# A nanobody against a GIY-YIG domain

The target was a GIY-YIG domain-containing protein, a member of a family known for its nucleases. The site combined β-strands with neighbouring helices, presenting both backbone groups and side chains to the binder, a 113-residue nanobody.

Target sequence: MNCKNTPTQRKRRTDRNHAIYELFCEVTGESYIGLTVVSGTALSSVRGRFNRHLSRANTESKDWNLCEALRTYGREGFTPYLLEVVRGKTAAHARERELTAIMKPALNTL

Starting nanobody: QVQLQESGGGLVQAGGSLRLSCAASGNDIRFYSNGWYRQAPGKEREFVAAIIGPSYLDYADSVKGRFTISRDNAKNTVYLQMNSLKPEDTAVYYCASGGPDYWGQGTQVTVSS

Nothing was measured in a laboratory: structures and outcomes alike were computed. Numbering runs sequentially along each chain, without an antibody numbering scheme.

In the starting model, the binder's first recognition loop, CDR1, paired its backbone with the target strand carrying L82, while CDR2 lay against that sheet and a helix. Each mutant was made from, and compared with, the working design, meaning the best sequence up to that point. All substitutions were in the binder.

## 1. F31D

F31, in CDR1, rested against target L43 and T79 and formed a backbone hydrogen bond with L82. The sequence containing F31D was predicted to bind far more loosely and was set aside. No reliable complex emerged, plausibly because a short, charged side chain could not replace the ring on this largely nonpolar patch.

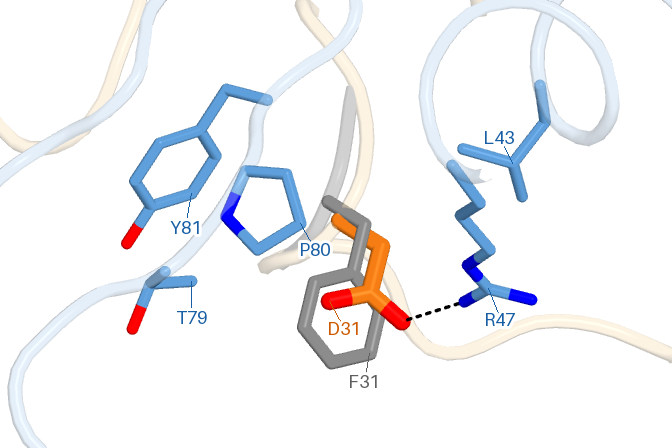
F31D near target L43, T79 and Y81, with the old side chain in gray, the new one in orange and target residues in blue. The close-ups each come from a single predicted structure, whose polar contacts are dashed; the discussion ignores those that don't recur across predictions.

## 2. Y56F

Y56, in CDR2, lay against I102 and M103 on a target helix. Y56F produced tighter predicted binding and entered the working design. Phenylalanine kept the same partners, and binder P100 gained contact with target E84. Removing the hydroxyl may have suited these hydrophobic neighbours while preserving the ring's shape.

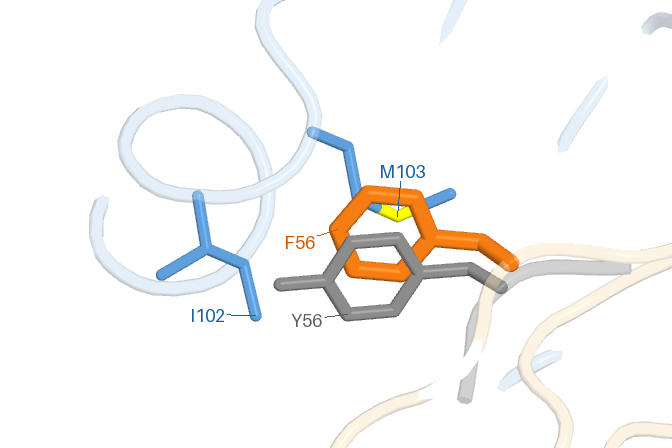
Y56F beside target I102 and M103.

## 3. F31L+G98T

In the working design, F31 touched target T79, and G98, in CDR3, shared a backbone hydrogen bond with target V85. Incorporating F31L+G98T reduced predicted affinity, so neither was kept. L31 retained the backbone bond to target L82 but leaned on Y81. T98 met target L82, L83 and E84 without bonding to V85, and binder P100 and D101 lost their contacts. Either the missing ring or a displaced CDR3 could have been responsible.

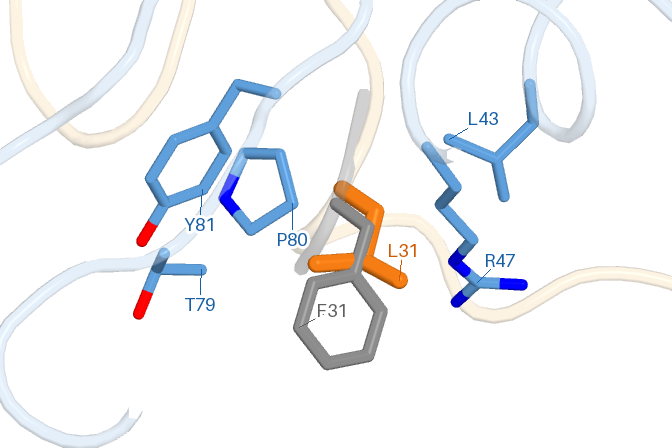
F31L near target L43, T79 and Y81.

## 4. G53L

G53, in CDR2, only grazed target E22, Y81 and L83. The G53L variant probably bound far worse, according to the prediction, and was dropped. It could not be placed on the target with confidence. Glycine may have been needed because there was no room for a side chain, or because the loop required its unusual backbone freedom.

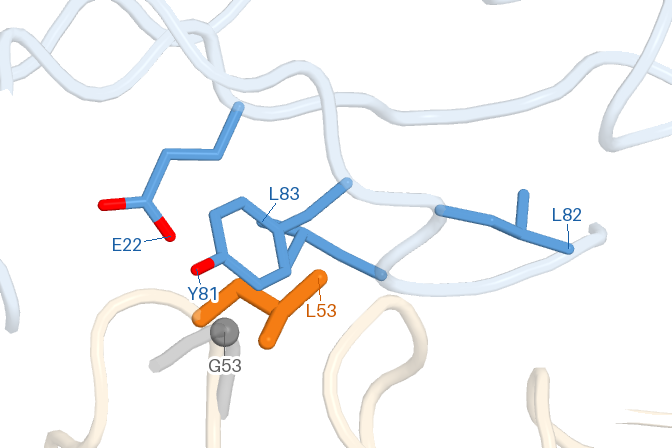
G53L laid onto the earlier design's pose, near target E22, Y81 and L83.

## 5. I52L+P54R

Within CDR2, I52 contacted target L83 and M103, and P54 sat against F24 and Y81. The sequence containing I52L+P54R was predicted to bind more tightly and became the working design.

L52 kept only M103. R54 preserved the aromatic contacts, formed a salt bridge with target E26, and hydrogen-bonded to Y81 and, through its backbone, to E22. These gains probably outweighed the contacts lost by binder P100 and D101. Arginine can lie along rings while reaching an acid, although its contribution was not separated from that of L52.

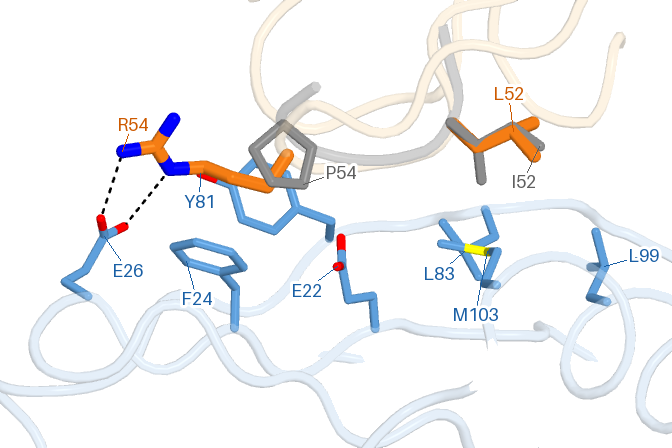
P54R and I52L with target E22, F24, E26, Y81, L83 and M103.

## 6. R30S+S55R+D101E

R30 brushed target Y81, while S55 in CDR2 and D101 in CDR3 had no lasting contact. R30S+S55R+D101E produced tighter predicted binding, and all three were carried forward.

R55 lay against target F24 and hydrogen-bonded to the G29 backbone, whereas S30 remained marginal and E101 found no steady partner. Binder S33 gained a hydrogen bond to the target L82 backbone, and G99 paired with V85. Arginine's reach offered a plausible explanation, but no substitution was tested alone.

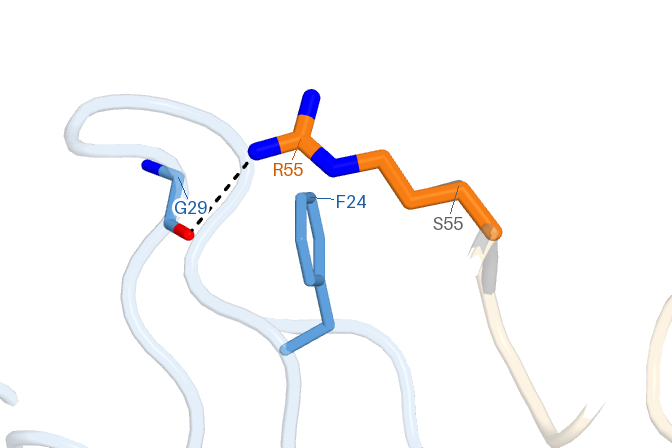
S55R beside target F24 and G29.

## 7. S30A+F31I+G99Y

S30 skimmed target Y81, F31 covered L43 and T79, and G99 paired with the V85 backbone. Incorporating S30A+F31I+G99Y sharply reduced predicted affinity, and the mutant was discarded. A30 stayed peripheral, I31 lost T79, and Y99 touched E84 instead of bonding to V85. Binder Y32 also left target L43, and S33 lost its newer bond to L82, suggesting that both loops had shifted.

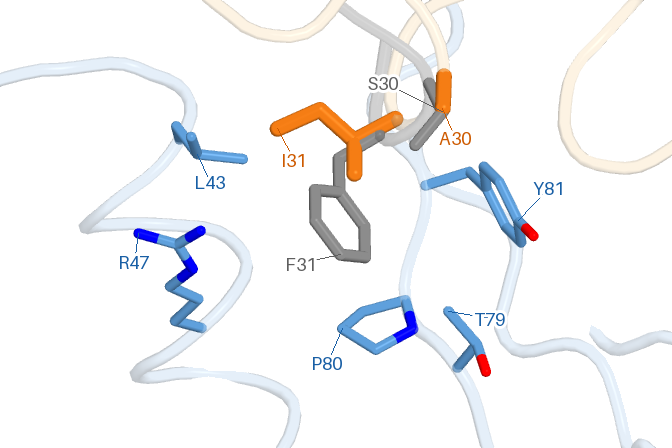
F31I and S30A near target L43, T79 and Y81.

## 8. S33T

S33, in CDR1, hydrogen-bonded to the backbone of target L82 and L83 and nestled against L83. The S33T variant was predicted to bind about equally, so serine stayed. Threonine reproduced these interactions. It retains a hydroxyl, and its extra methyl group apparently neither helped nor hindered.

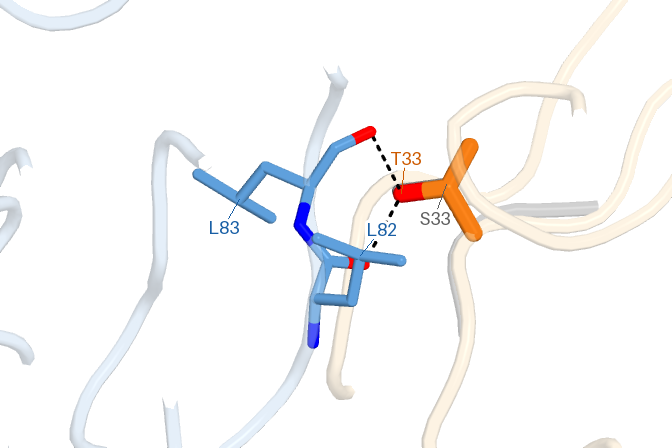
S33T beside target L82 and L83.

## 9. S33M+F56Y+G98L

S33 bonded to the target strand, F56 lay on I102 and M103, and G98 lightly touched L82 and V85. The sequence containing S33M+F56Y+G98L was predicted to bind far more loosely and was not retained.

M33 still touched target L83 but made none of serine's hydrogen bonds, and binder Y32 lost target L43. New bonds from Y56 to the I102 backbone and from L98 to V85 did not compensate. Disrupted strand pairing was a likely cause, though tyrosine at 56 had already fared worse than phenylalanine.

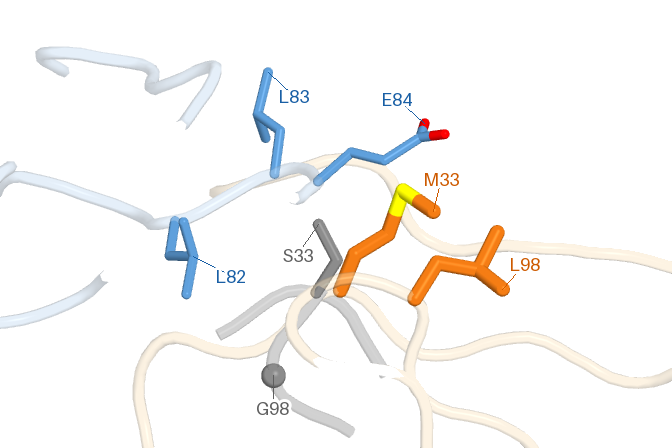
S33M and G98L near target L82, L83 and E84.

## 10. S30I+Y32F+F56L

S30 lay at the fringe of target Y81, Y32 rested on L43 and L82, and F56 on I102 and M103. S30I+Y32F+F56L produced looser predicted binding, leaving the working design unchanged. Every replacement kept its predecessor's partners, so the contacts did not explain the decline. Leucine may have covered the helix less fully than a ring.

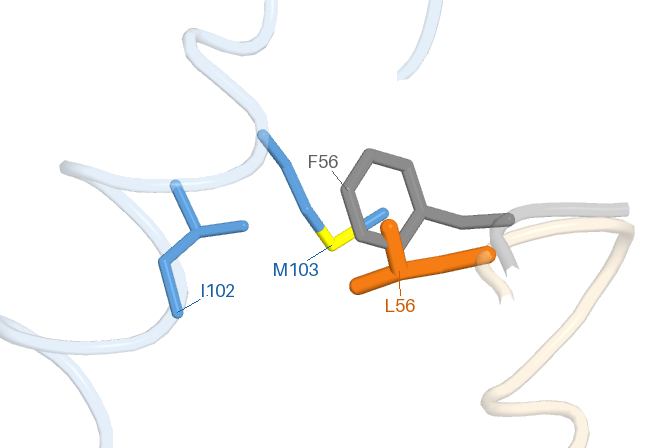
F56L beside target I102 and M103.

## 11. F31A+L52A+G98D

F31 contacted target L43 and T79, L52 met M103, and G98 grazed L82 and V85. Incorporating F31A+L52A+G98D greatly reduced predicted affinity, and none was adopted. No dependable binding geometry was found. The alanines removed hydrophobic surface from two loops, while aspartate brought charge near nonpolar residues; any of these could have mattered.

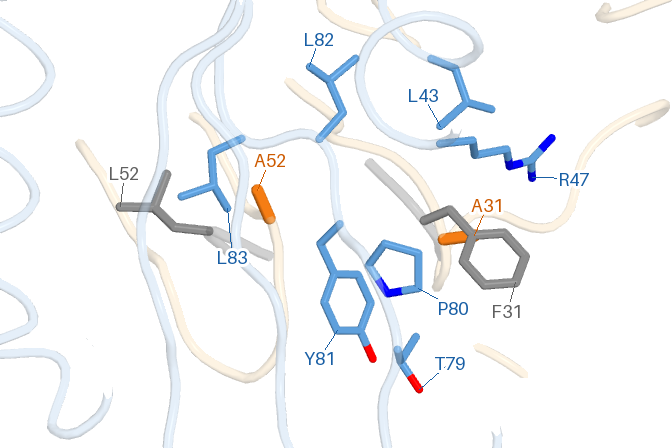
F31A and L52A near target L43, T79, Y81, L82 and L83.

## 12. G53V+F56V

G53 sat just within reach of target E22, Y81 and L83, while F56 covered I102 and M103. The G53V+F56V variant was expected to bind far worse and was rejected. Its position on the target was uncertain. As with G53L, a side chain at 53 may have been enough, although valine at 56 also offered less surface.

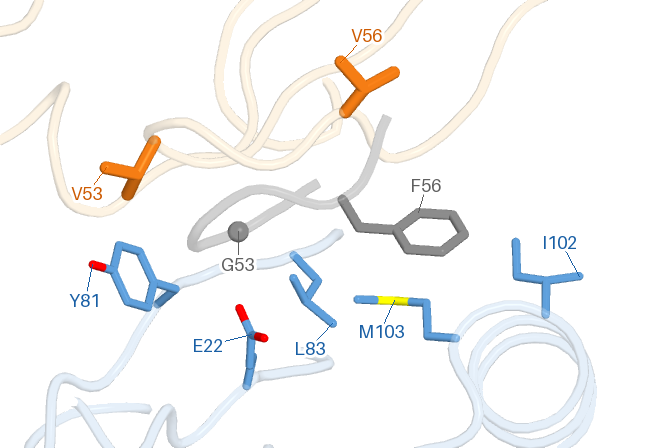
G53V and F56V laid onto the earlier design's pose, near target E22, Y81, L83, I102 and M103.

## 13. F56M

The F56 ring spanned target I102 and M103. The sequence containing F56M was predicted to bind more loosely, so phenylalanine remained. Methionine touched M103 but lost I102. Hydrophobicity alone thus seemed insufficient, and a broad, rigid ring probably fitted the helix better than a flexible chain.

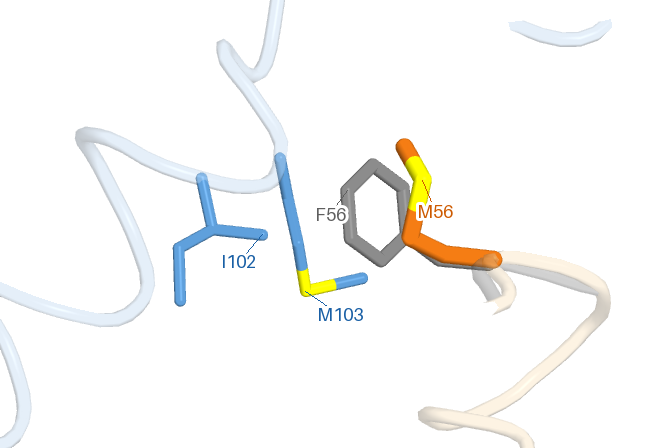
F56M beside target I102 and M103.

## 14. Y32R+R54Q+D58F

Y32 lay on target L43 and L82, R54 engaged E22, F24, E26 and Y81, and D58, in CDR2, grazed I102. Y32R+R54Q+D58F produced far looser predicted binding and was set aside.

R32 lost L82. Q54 kept the aromatic contacts and the E22 bond, but neither the salt bridge nor the hydrogen bond to Y81. Binder R55 also left target F24. Although F58 settled against I102, the lost charge pair and poorer packing probably counted for more.

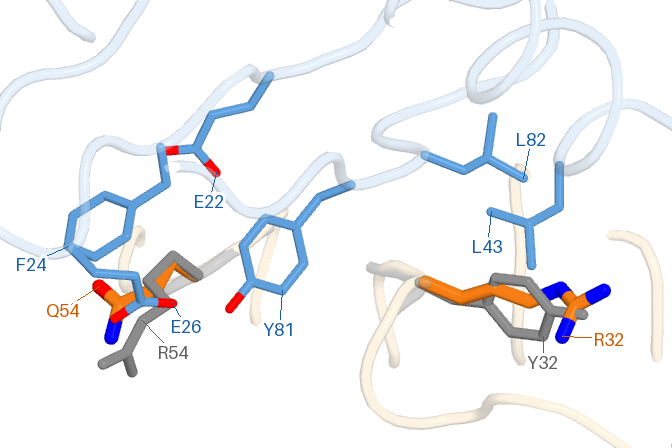
R54Q and Y32R near target E22, F24, E26, L43, Y81 and L82.

## 15. F31L+Y32N+R55Y

F31 and Y32 together covered target L43, T79 and L82, while R55 engaged F24 and G29. Incorporating F31L+Y32N+R55Y sharply reduced predicted affinity, and the working design stood.

L31 traded T79 for Y81, N32 made only glancing contact, and Y55 had no stable partner. Binder R54 lost its polar interactions, although E101 reached target A42. The binder seemed to have shifted once both loops lost their hold.

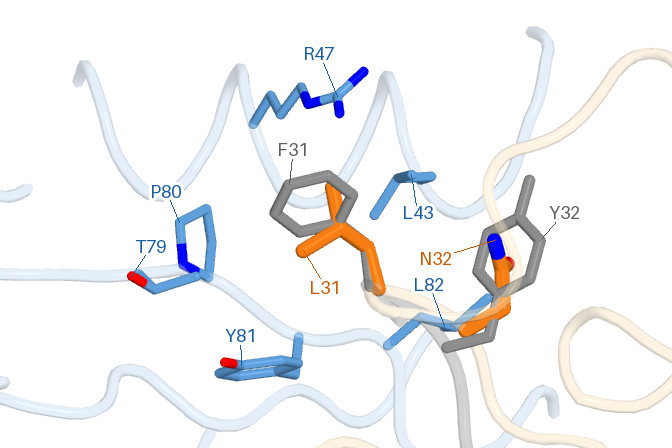
F31L and Y32N near target L43, T79, Y81 and L82.

## 16. Y32H+G53M+R54K

Y32 touched target L43 and L82, G53 skirted E22, Y81 and L83, and R54 paired with E26. The Y32H+G53M+R54K variant was computed to bind far worse and was not kept. No credible complex was obtained. That matched the other replacements of G53, so the result said little about histidine or lysine individually.

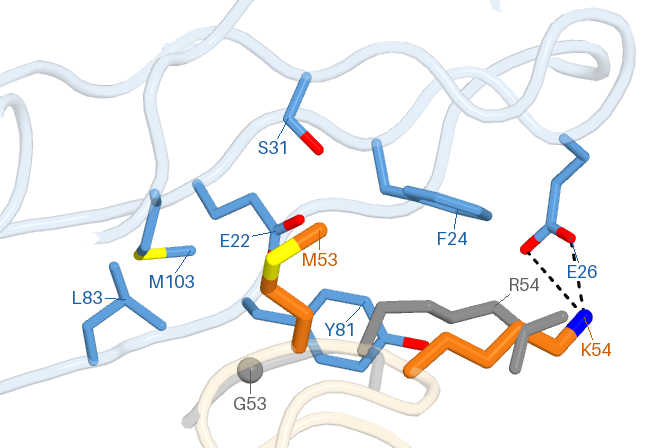
R54K and G53M near target E22, F24, E26, Y81 and L83.

## The final design

The best design was mutant 6, carrying R30S+I52L+P54R+S55R+Y56F+D101E. It was predicted to bind far better than the starting nanobody, and its interface was modelled with confidence.

Final nanobody: QVQLQESGGGLVQAGGSLRLSCAASGNDISFYSNGWYRQAPGKEREFVAAILGRRFLDYADSVKGRFTISRDNAKNTVYLQMNSLKPEDTAVYYCASGGPEYWGQGTQVTVSS

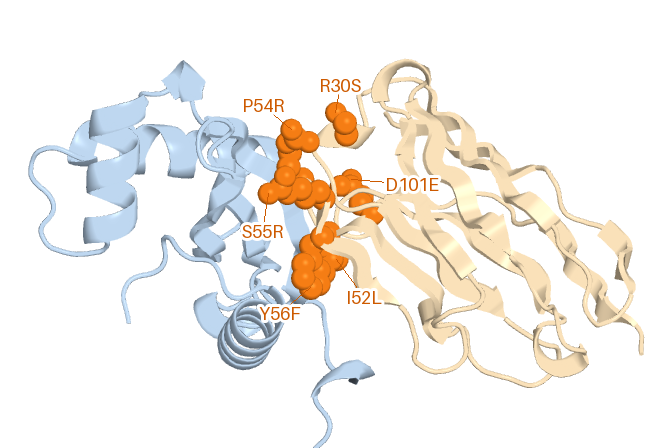
The final complex, with the target in pale blue, the binder in pale orange and side chains that differ from the start as orange spheres.

## What this target wants from a binder

The predictions favored pairing with the target strand, through binder F31 and S33 at L82 and binder G99 at V85. Position 33 accepted either serine or threonine. The best designs kept aromatic rings at 31 and 32 over target L43, T79 and L82, although only position 31 was tested alone.

On the target helix, they favored phenylalanine at 56 over tyrosine or methionine, with leucine at 52 alongside it against M103. Arginines at 54 and 55, each introduced with other substitutions, appeared to suit the aromatic and polar patch around target F24, E26, G29 and Y81.

The predictions argued against replacing G53, placing aspartate at 31, or shrinking the rings. Mutants that enlarged G98 or G99 also fared worse, though always with other changes present. New contacts elsewhere did not rescue mutants that had lost their strand pairing or their arginine interactions.